Engineer: What is the starting design, and how does it sit?

The target, a plasmid stabilization protein from the Microgenomates group: MYEVKFTPKGKRDLKKLSKDIRSRVVKKLEFYSKEPDPLEFSKPLVDLPPATHRFKVGSYRIAFYIEEKIIFIVRIRHRKDIYR

The starting antibody Fv, numbered sequentially along each chain: VH: EVQLVESGAEVKKPGASVKVSCKASGYTFTTYAIHWVRQAPGQRLEWMGWIRTFNGATKYSQKFQDRVTITRDTSASTAYMELSSLRSEDTAIYYCARLVTYSQHYDDGNPDAYTSYWGQGTLVTVSS VL: QSALTQPASVSGSPGQSITISCTGTSSNIGGDNDVSWFQQHPGKAPKLMLYDVSNRPSGVSSRFSGSKSGNTASLTISGLQAEDEADYYCSSLDDSARIVFGGGTKLTVL

In silico complex, binder last:
């Protein structure tokens, strides 16, 4: 079982989400944190340090890295905003 | 203004090693990974590996993982690729590159985040 | 190491449209994986034409467009011009965080 923590930017991104999207994100993070291998639900990232992977929640992407069984949320962005 | 400048051409004998440098300028070096891609004469592009410049973490192509080492020096804004146990088929142009990947684009309105930058290429010739 | 599959060559006449395919697997092209396209003229470094399937960098002509269906990505060049004659490579970031290039396609403009 993994713990979920947010970096300062990750926490700011979470607070900017609408209440419906924030609820979906939190629910999905709780689900992934209970999985034996949360990385099975992710894709790799290269150029968003310190993140190494991201989850998908609808049109949103959740960038994260893992240290010592803690999932650190680095950014939460809409797919279109990531490229614009 | 973003530039990647590589070291000069090299001529090597089989069994030797080569180390190519890639000096970056015009951007914050630790923000983007550096990739190494080679191209033998008349052949396809081959990806060799990348380095995350902020912490030095690497990923290598399975083909090259036993012979390639990628490093960086953040104080010099420079990445390095070393290929050992050279063979004649390693004769190629070696590029360093900053590529666009899925994760780069949280900084709206900065167009240099949304294109690739390549070094000029370093010809390495391996002959006996 | 597996490469993405591209046709070896494609040709067209000025003003026509052509399409170059890039076929891989669910672990490198399919699903949510990024796909990029590069143009390379002889003796020059590659130039990025498209990223994340269909996005154009600043300064790239709208004649270049991209799409993806299943495990196949496509580059389409409309209004073909002589300067479009070059080699074209697709690439992706696969599920193991490795870049995979296609074998390249030589475009000839007749």

Analyst: The heavy chain grips the target loop from Leu45 to Pro50, while light-chain aspartates pair with target Lys43, Arg54, Arg61 and Arg79. All structures and binding effects here are computed, not measured.

Engineer: The first trial changes heavy-chain tyrosine 32 to leucine and threonine 101 to lysine, and light-chain aspartate 32 to alanine.

Analyst: The tyrosine grazes target Asp47, the threonine hydrogen-bonds to it, and the aspartate pairs with target Arg54 and Arg61. The variant ranks lower, with no reliable pose. Losing either polar anchor could be responsible.

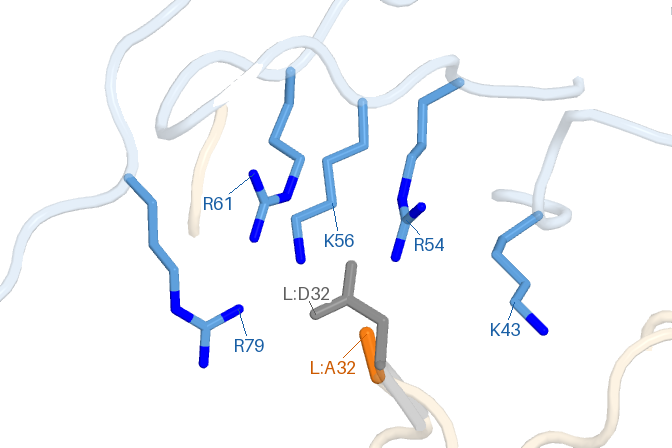
Light-chain aspartate 32 to alanine near target Arg54 and Arg61, with the old side chain gray, the new orange and the target blue. The close-ups each come from a single predicted structure, whose polar contacts are dashed; a bond that most other predictions lack is treated as absent in the text.

Engineer: What about heavy-chain threonine 31 to isoleucine and histidine 105 to tryptophan?

Analyst: The threonine brushes target Asp47 and Pro49; the histidine has no stable contact. Predicted affinity increases, and both substitutions are kept. Isoleucine still only brushes, but tryptophan lies against target Leu45, Leu48, Ile62, Ala63 and surrounding arginines. Its broad ring probably supplies the gain, suiting both hydrophobic and arginine side chains.

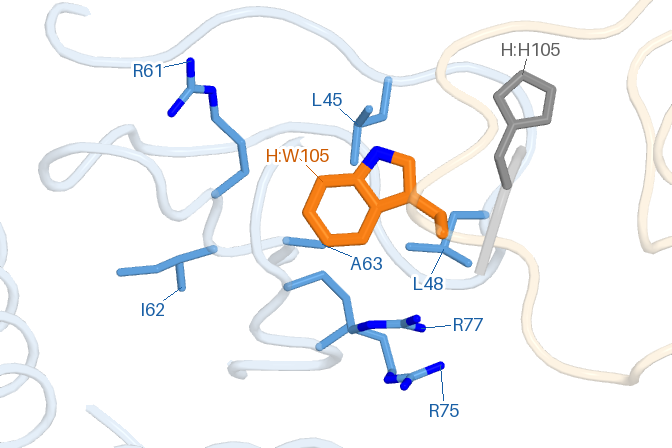
Heavy-chain histidine 105 to tryptophan among target Leu45, Leu48, Ile62 and Ala63.

Engineer: And heavy-chain arginine 52 to valine with threonine 101 to valine?

Analyst: The arginine hydrogen-bonds to the backbone of target Leu45 and Thr52, and the threonine to Asp47. This is expected to be a much weaker binder than the best design so far, and its placement is uncertain. Valine side chains cannot form those bonds, a plausible cause.

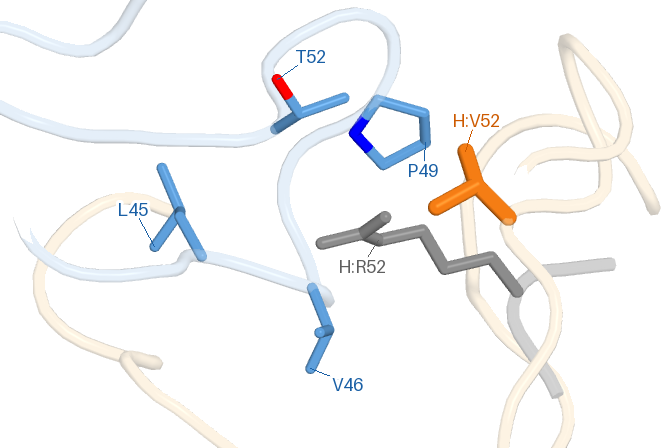
Heavy-chain arginine 52 to valine near target Leu45 and Thr52.

Engineer: Next is light-chain aspartate 32 to valine with serine 54 to histidine.

Analyst: The aspartate forms salt bridges with target Arg54, Arg61 and Arg79; the serine has no lasting contact. Predicted affinity decreases sharply, and no dependable pose emerges. Removing an acid from that positive patch is the likelier explanation.

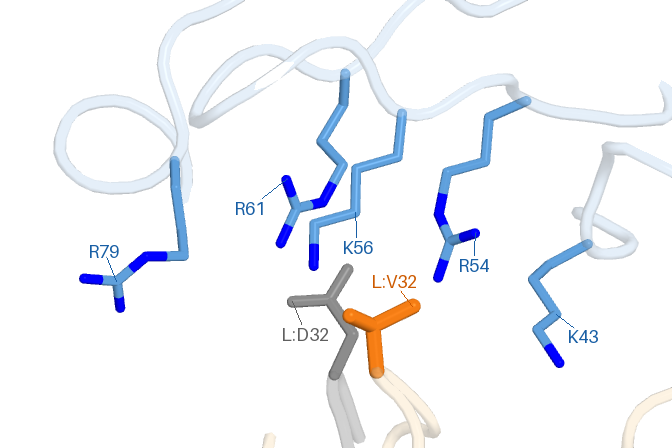
Light-chain aspartate 32 to valine near target Arg54, Arg61 and Arg79.

Engineer: How about heavy-chain serine 103 to threonine, plus light-chain asparagine 33 to serine and alanine 97 to glycine?

Analyst: The serine has no regular partner, the asparagine skims target Arg79, and the alanine rests on Pro44. The set is predicted to be deleterious. The new threonine finds no partner, the new serine skims target Lys43, and glycine hardly reaches Pro44. That lost methyl may matter, despite added heavy-chain packing elsewhere.

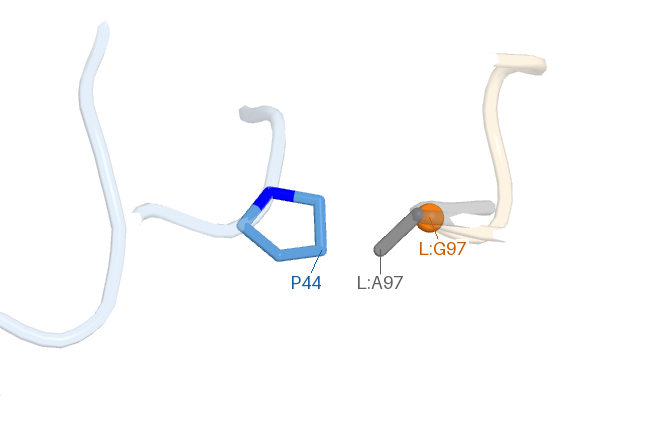
Light-chain alanine 97 to glycine beside target Pro44, with the old binder overlaid on the new pose.

Engineer: What of heavy-chain tyrosine 102 to aspartate and glutamine 104 to arginine?

Analyst: The tyrosine leans on target Arg54; the glutamine lies against Arg79 and bonds to its backbone. The pair ranks far higher and is carried forward. Aspartate hydrogen-bonds to the backbone of target Val46 and Asp47, while arginine meets Ile82 and Tyr83. Heavy-chain Tyr106 also gains a bond to Asp47's backbone. These contacts apparently outweigh the new acid's closeness to Asp47 and a lost light-chain salt bridge.

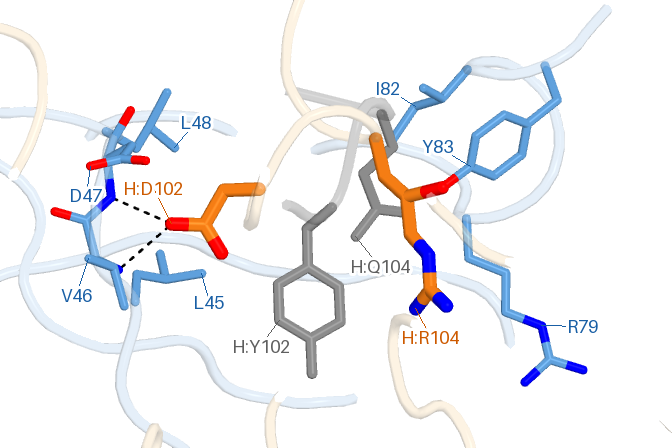
Heavy-chain tyrosine 102 to aspartate and glutamine 104 to arginine, with target Val46, Asp47, Ile82 and Tyr83.

Engineer: Suppose we take heavy-chain isoleucine 31 to threonine and arginine 104 to glycine.

Analyst: Isoleucine now touches target Pro49, and arginine covers Ile82 and Tyr83. The result is expected to be a weaker binder. Threonine only grazes target Asp47, and glycine makes backbone bonds to Arg77 and Ile82, which seemingly cannot replace the lost packing.

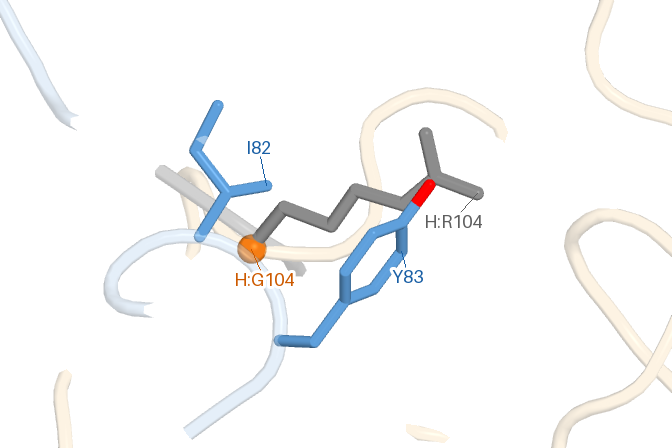
Heavy-chain arginine 104 to glycine near target Ile82 and Tyr83.

Engineer: And heavy-chain alanine 33 to methionine with light-chain aspartate 52 to phenylalanine?

Analyst: Alanine's backbone bonds to target Asp47, while the aspartate no longer has a steady partner. This ranks far lower, without a trustworthy pose. Methionine may crowd the target loop, though the phenylalanine could contribute.

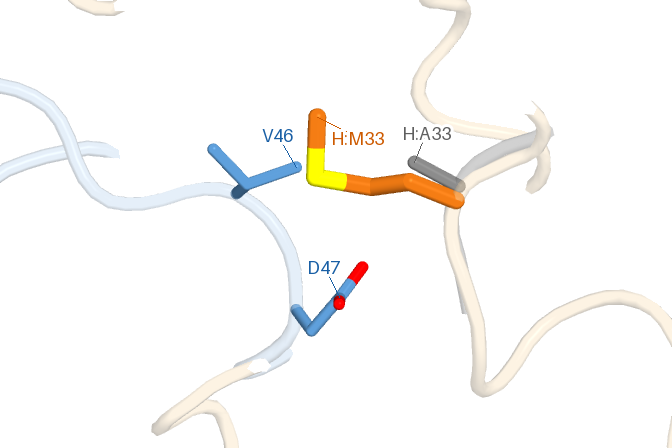
Heavy-chain alanine 33 to methionine, overlaid on the earlier pose near target Val46 and Asp47.

Engineer: Now heavy-chain aspartate 102 to asparagine and aspartate 107 to serine, with light-chain aspartate 32 to proline.

Analyst: In order, they contact target residues Leu45 through Asp47, pair with Arg75, and lightly touch Arg54 and Arg61. The combination is predicted to be strongly deleterious. Asparagine keeps the bond to target Val46 but loses Asp47, serine bonds to Arg77, and proline loses contact. Stripping so much negative charge probably suits this basic surface poorly.

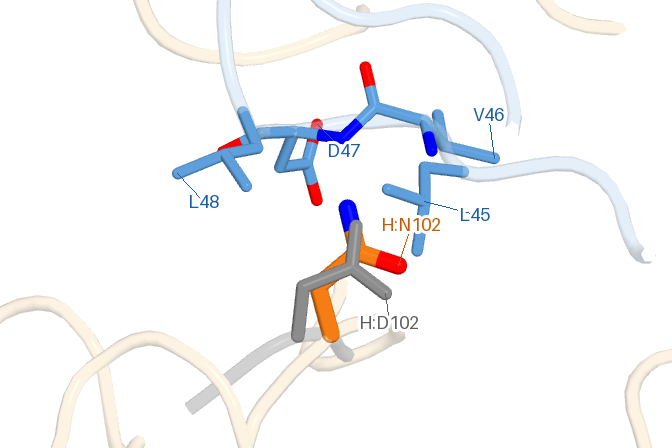
Heavy-chain aspartate 102 to asparagine beside target Leu45, Val46 and Asp47.

Engineer: What happens with heavy-chain alanine 33 to histidine and phenylalanine 54 to tyrosine?

Analyst: Alanine makes its backbone bond to target Asp47, and phenylalanine lies on Pro49 and Pro50. Predicted affinity decreases steeply, leaving no convincing pose. As with methionine, bulk in place of this alanine is a suspect.

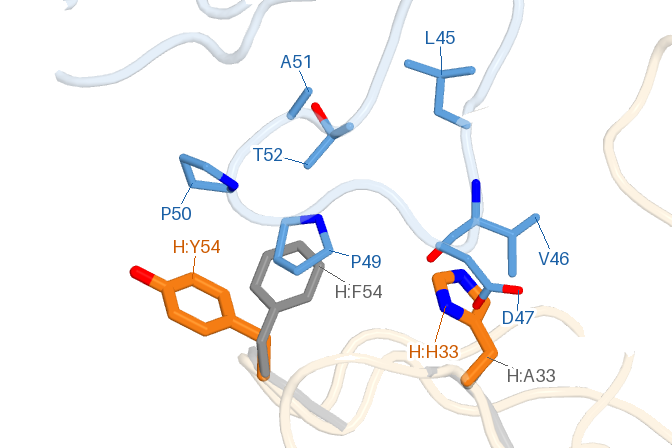
Heavy-chain alanine 33 to histidine and phenylalanine 54 to tyrosine, overlaid on the earlier pose near target Asp47, Pro49 and Pro50.

Engineer: Consider heavy-chain threonine 101 to aspartate and aspartate 102 to serine.

Analyst: Threonine bonds to target Asp47, and aspartate to the backbone of Val46 and Asp47. The variant ranks lower. The pose shifts, with the new aspartate bonding to target Val46's backbone and serine to Arg54. Replacing Asp47's hydrogen-bond partner with a like charge may be the problem.

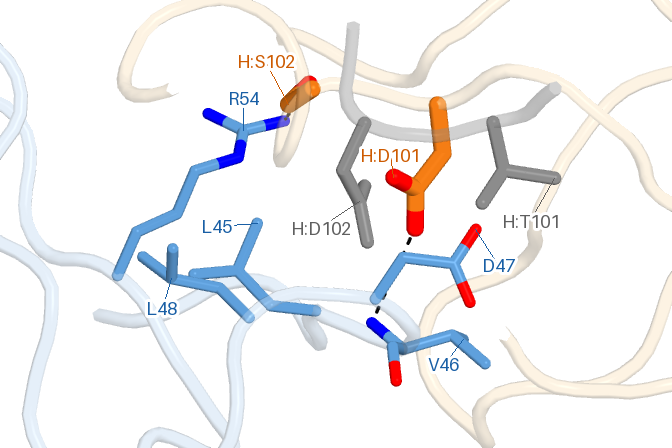
Heavy-chain threonine 101 to aspartate and aspartate 102 to serine near target Val46, Asp47 and Arg54.

Engineer: What about heavy-chain isoleucine 31 to threonine and tyrosine 32 to serine, with light-chain leucine 93 to valine?

Analyst: Isoleucine sits against target Pro49, tyrosine against Asp47, and leucine just reaches Val46. Together they are predicted to be neutral, so nothing is kept. All the replacements touch only lightly. Threonine seems tolerable here, which points toward the glycine in its earlier pairing.

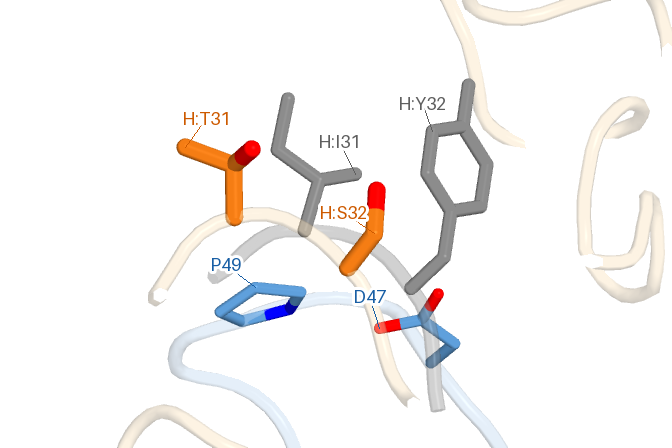
Heavy-chain isoleucine 31 to threonine and tyrosine 32 to serine near target Asp47 and Pro49.

Engineer: And heavy-chain phenylalanine 54 to tyrosine with tyrosine 106 to arginine?

Analyst: Phenylalanine covers target Pro49 and Pro50; tyrosine touches Leu48 and bonds to Asp47's backbone. This is expected to be a weaker binder. The new tyrosine retains both prolines, further implicating histidine in the earlier lost pose. Arginine keeps the backbone bond but loses target Leu48, and its charge may be unwelcome near this basic surface.

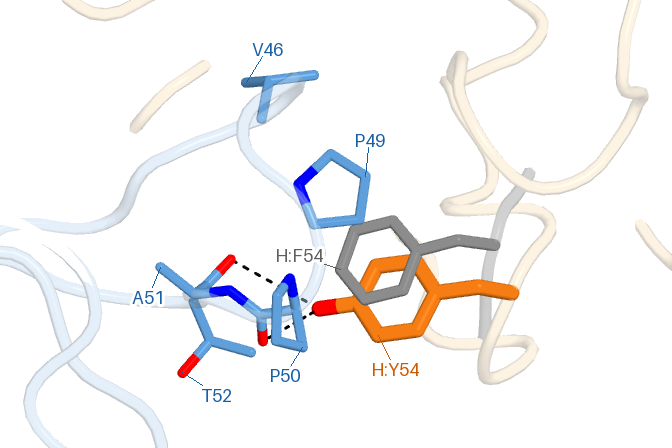
Heavy-chain phenylalanine 54 to tyrosine beside target Pro49 and Pro50.

Engineer: How do heavy-chain asparagine 55 to aspartate and proline 111 to serine fare with light-chain leucine 93 to glutamate?

Analyst: Asparagine grazes target Thr52, proline has no consistent contact, and leucine grazes Val46. The set is predicted to be beneficial and becomes the best design so far. Contacts at the heavy-chain sites are unchanged, but glutamate forms a salt bridge with target Lys43, which light-chain Asp95 gives up. That exchange and added packing on target Pro44 and Val46 may explain the gain.

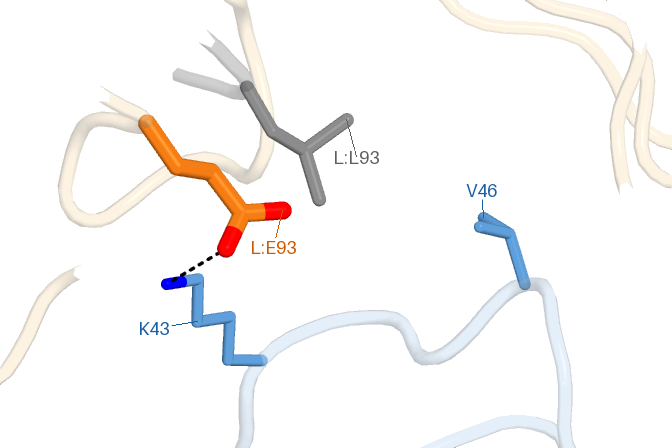
Light-chain leucine 93 to glutamate near target Lys43 and Val46.

Engineer: Next, heavy-chain phenylalanine 54 to leucine and aspartate 55 to leucine.

Analyst: Phenylalanine spans target Pro49, Pro50 and Thr52, while aspartate brushes Thr52. The design ranks far lower and cannot be placed reliably. The prolines may need a flat aromatic ring, though the lost acid could also matter.

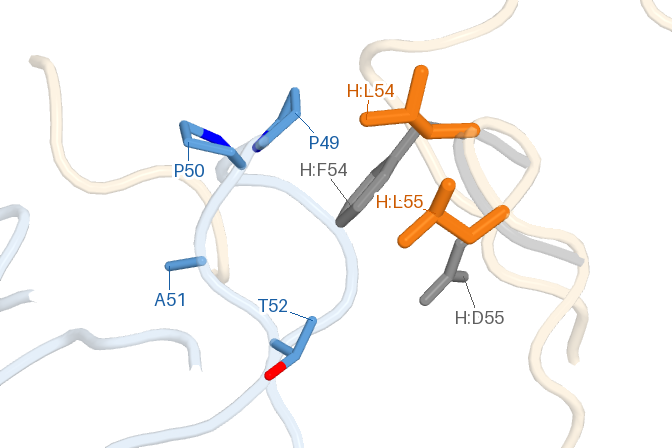
Heavy-chain phenylalanine 54 to leucine and aspartate 55 to leucine, overlaid on the earlier pose near target Pro49, Pro50 and Thr52.

Engineer: And heavy-chain tyrosine 32 to tryptophan with tyrosine 106 to isoleucine?

Analyst: Both tyrosines lie against target Asp47, and the latter bonds to its backbone. Predicted affinity is essentially unchanged, so neither is adopted. Tryptophan maintains the packing, while isoleucine only skims target Asp47 and Arg77, suggesting that bond is dispensable.

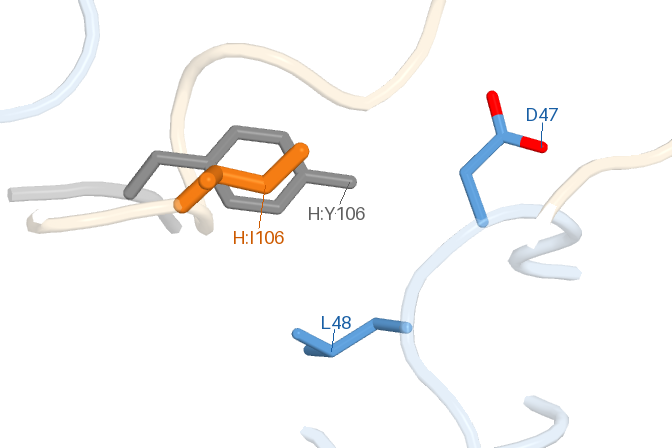
Heavy-chain tyrosine 106 to isoleucine near target Asp47 and Leu48.

Engineer: Which design is best overall?

Analyst: The one combining heavy-chain Ile31, Asp55, Asp102, Arg104, Trp105 and Ser111 with light-chain Glu93. It ranks far higher than the start, with a confidently predicted interface.

Its sequence: VH: EVQLVESGAEVKKPGASVKVSCKASGYTFTIYAIHWVRQAPGQRLEWMGWIRTFDGATKYSQKFQDRVTITRDTSASTAYMELSSLRSEDTAIYYCARLVTDSRWYDDGNSDAYTSYWGQGTLVTVSS VL: QSALTQPASVSGSPGQSITISCTGTSSNIGGDNDVSWFQQHPGKAPKLMLYDVSNRPSGVSSRFSGSKSGNTASLTISGLQAEDEADYYCSSEDDSARIVFGGGTKLTVL

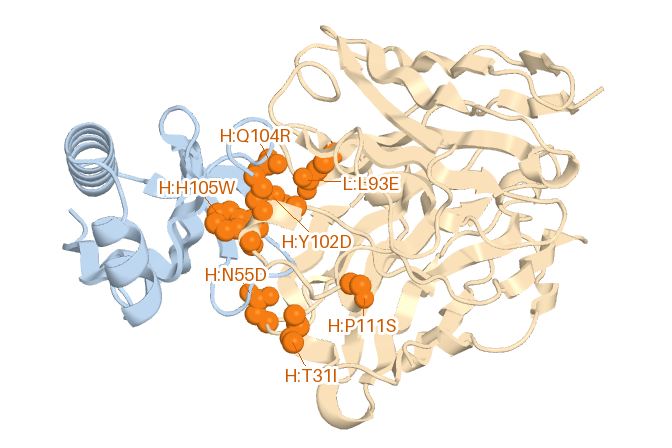
The final complex, target pale blue and binder pale orange, with side chains that differ from the start as orange spheres.

Engineer: So what does this target want from a binder?

Analyst: Substitutions came in groups, so individual roles are inferred. The predictions favor heavy-chain Trp105 on the target's patch around Leu45, Leu48 and Ala63, an aromatic at heavy-chain 54 over Pro49 and Pro50, and a long side chain at heavy-chain 104. Along the target loop, they favor small heavy-chain Ala33 and hydrogen bonds from heavy-chain Arg52 and Thr101. Acids suit the basic surface: in the final model, heavy-chain Asp102 pairs with target Arg61, light-chain Asp32 with Arg61 and Arg79, and light-chain Glu93 with Lys43. The predictions argue against removing those acids, adding bulk at heavy-chain 33, or placing a charge at heavy-chain 101.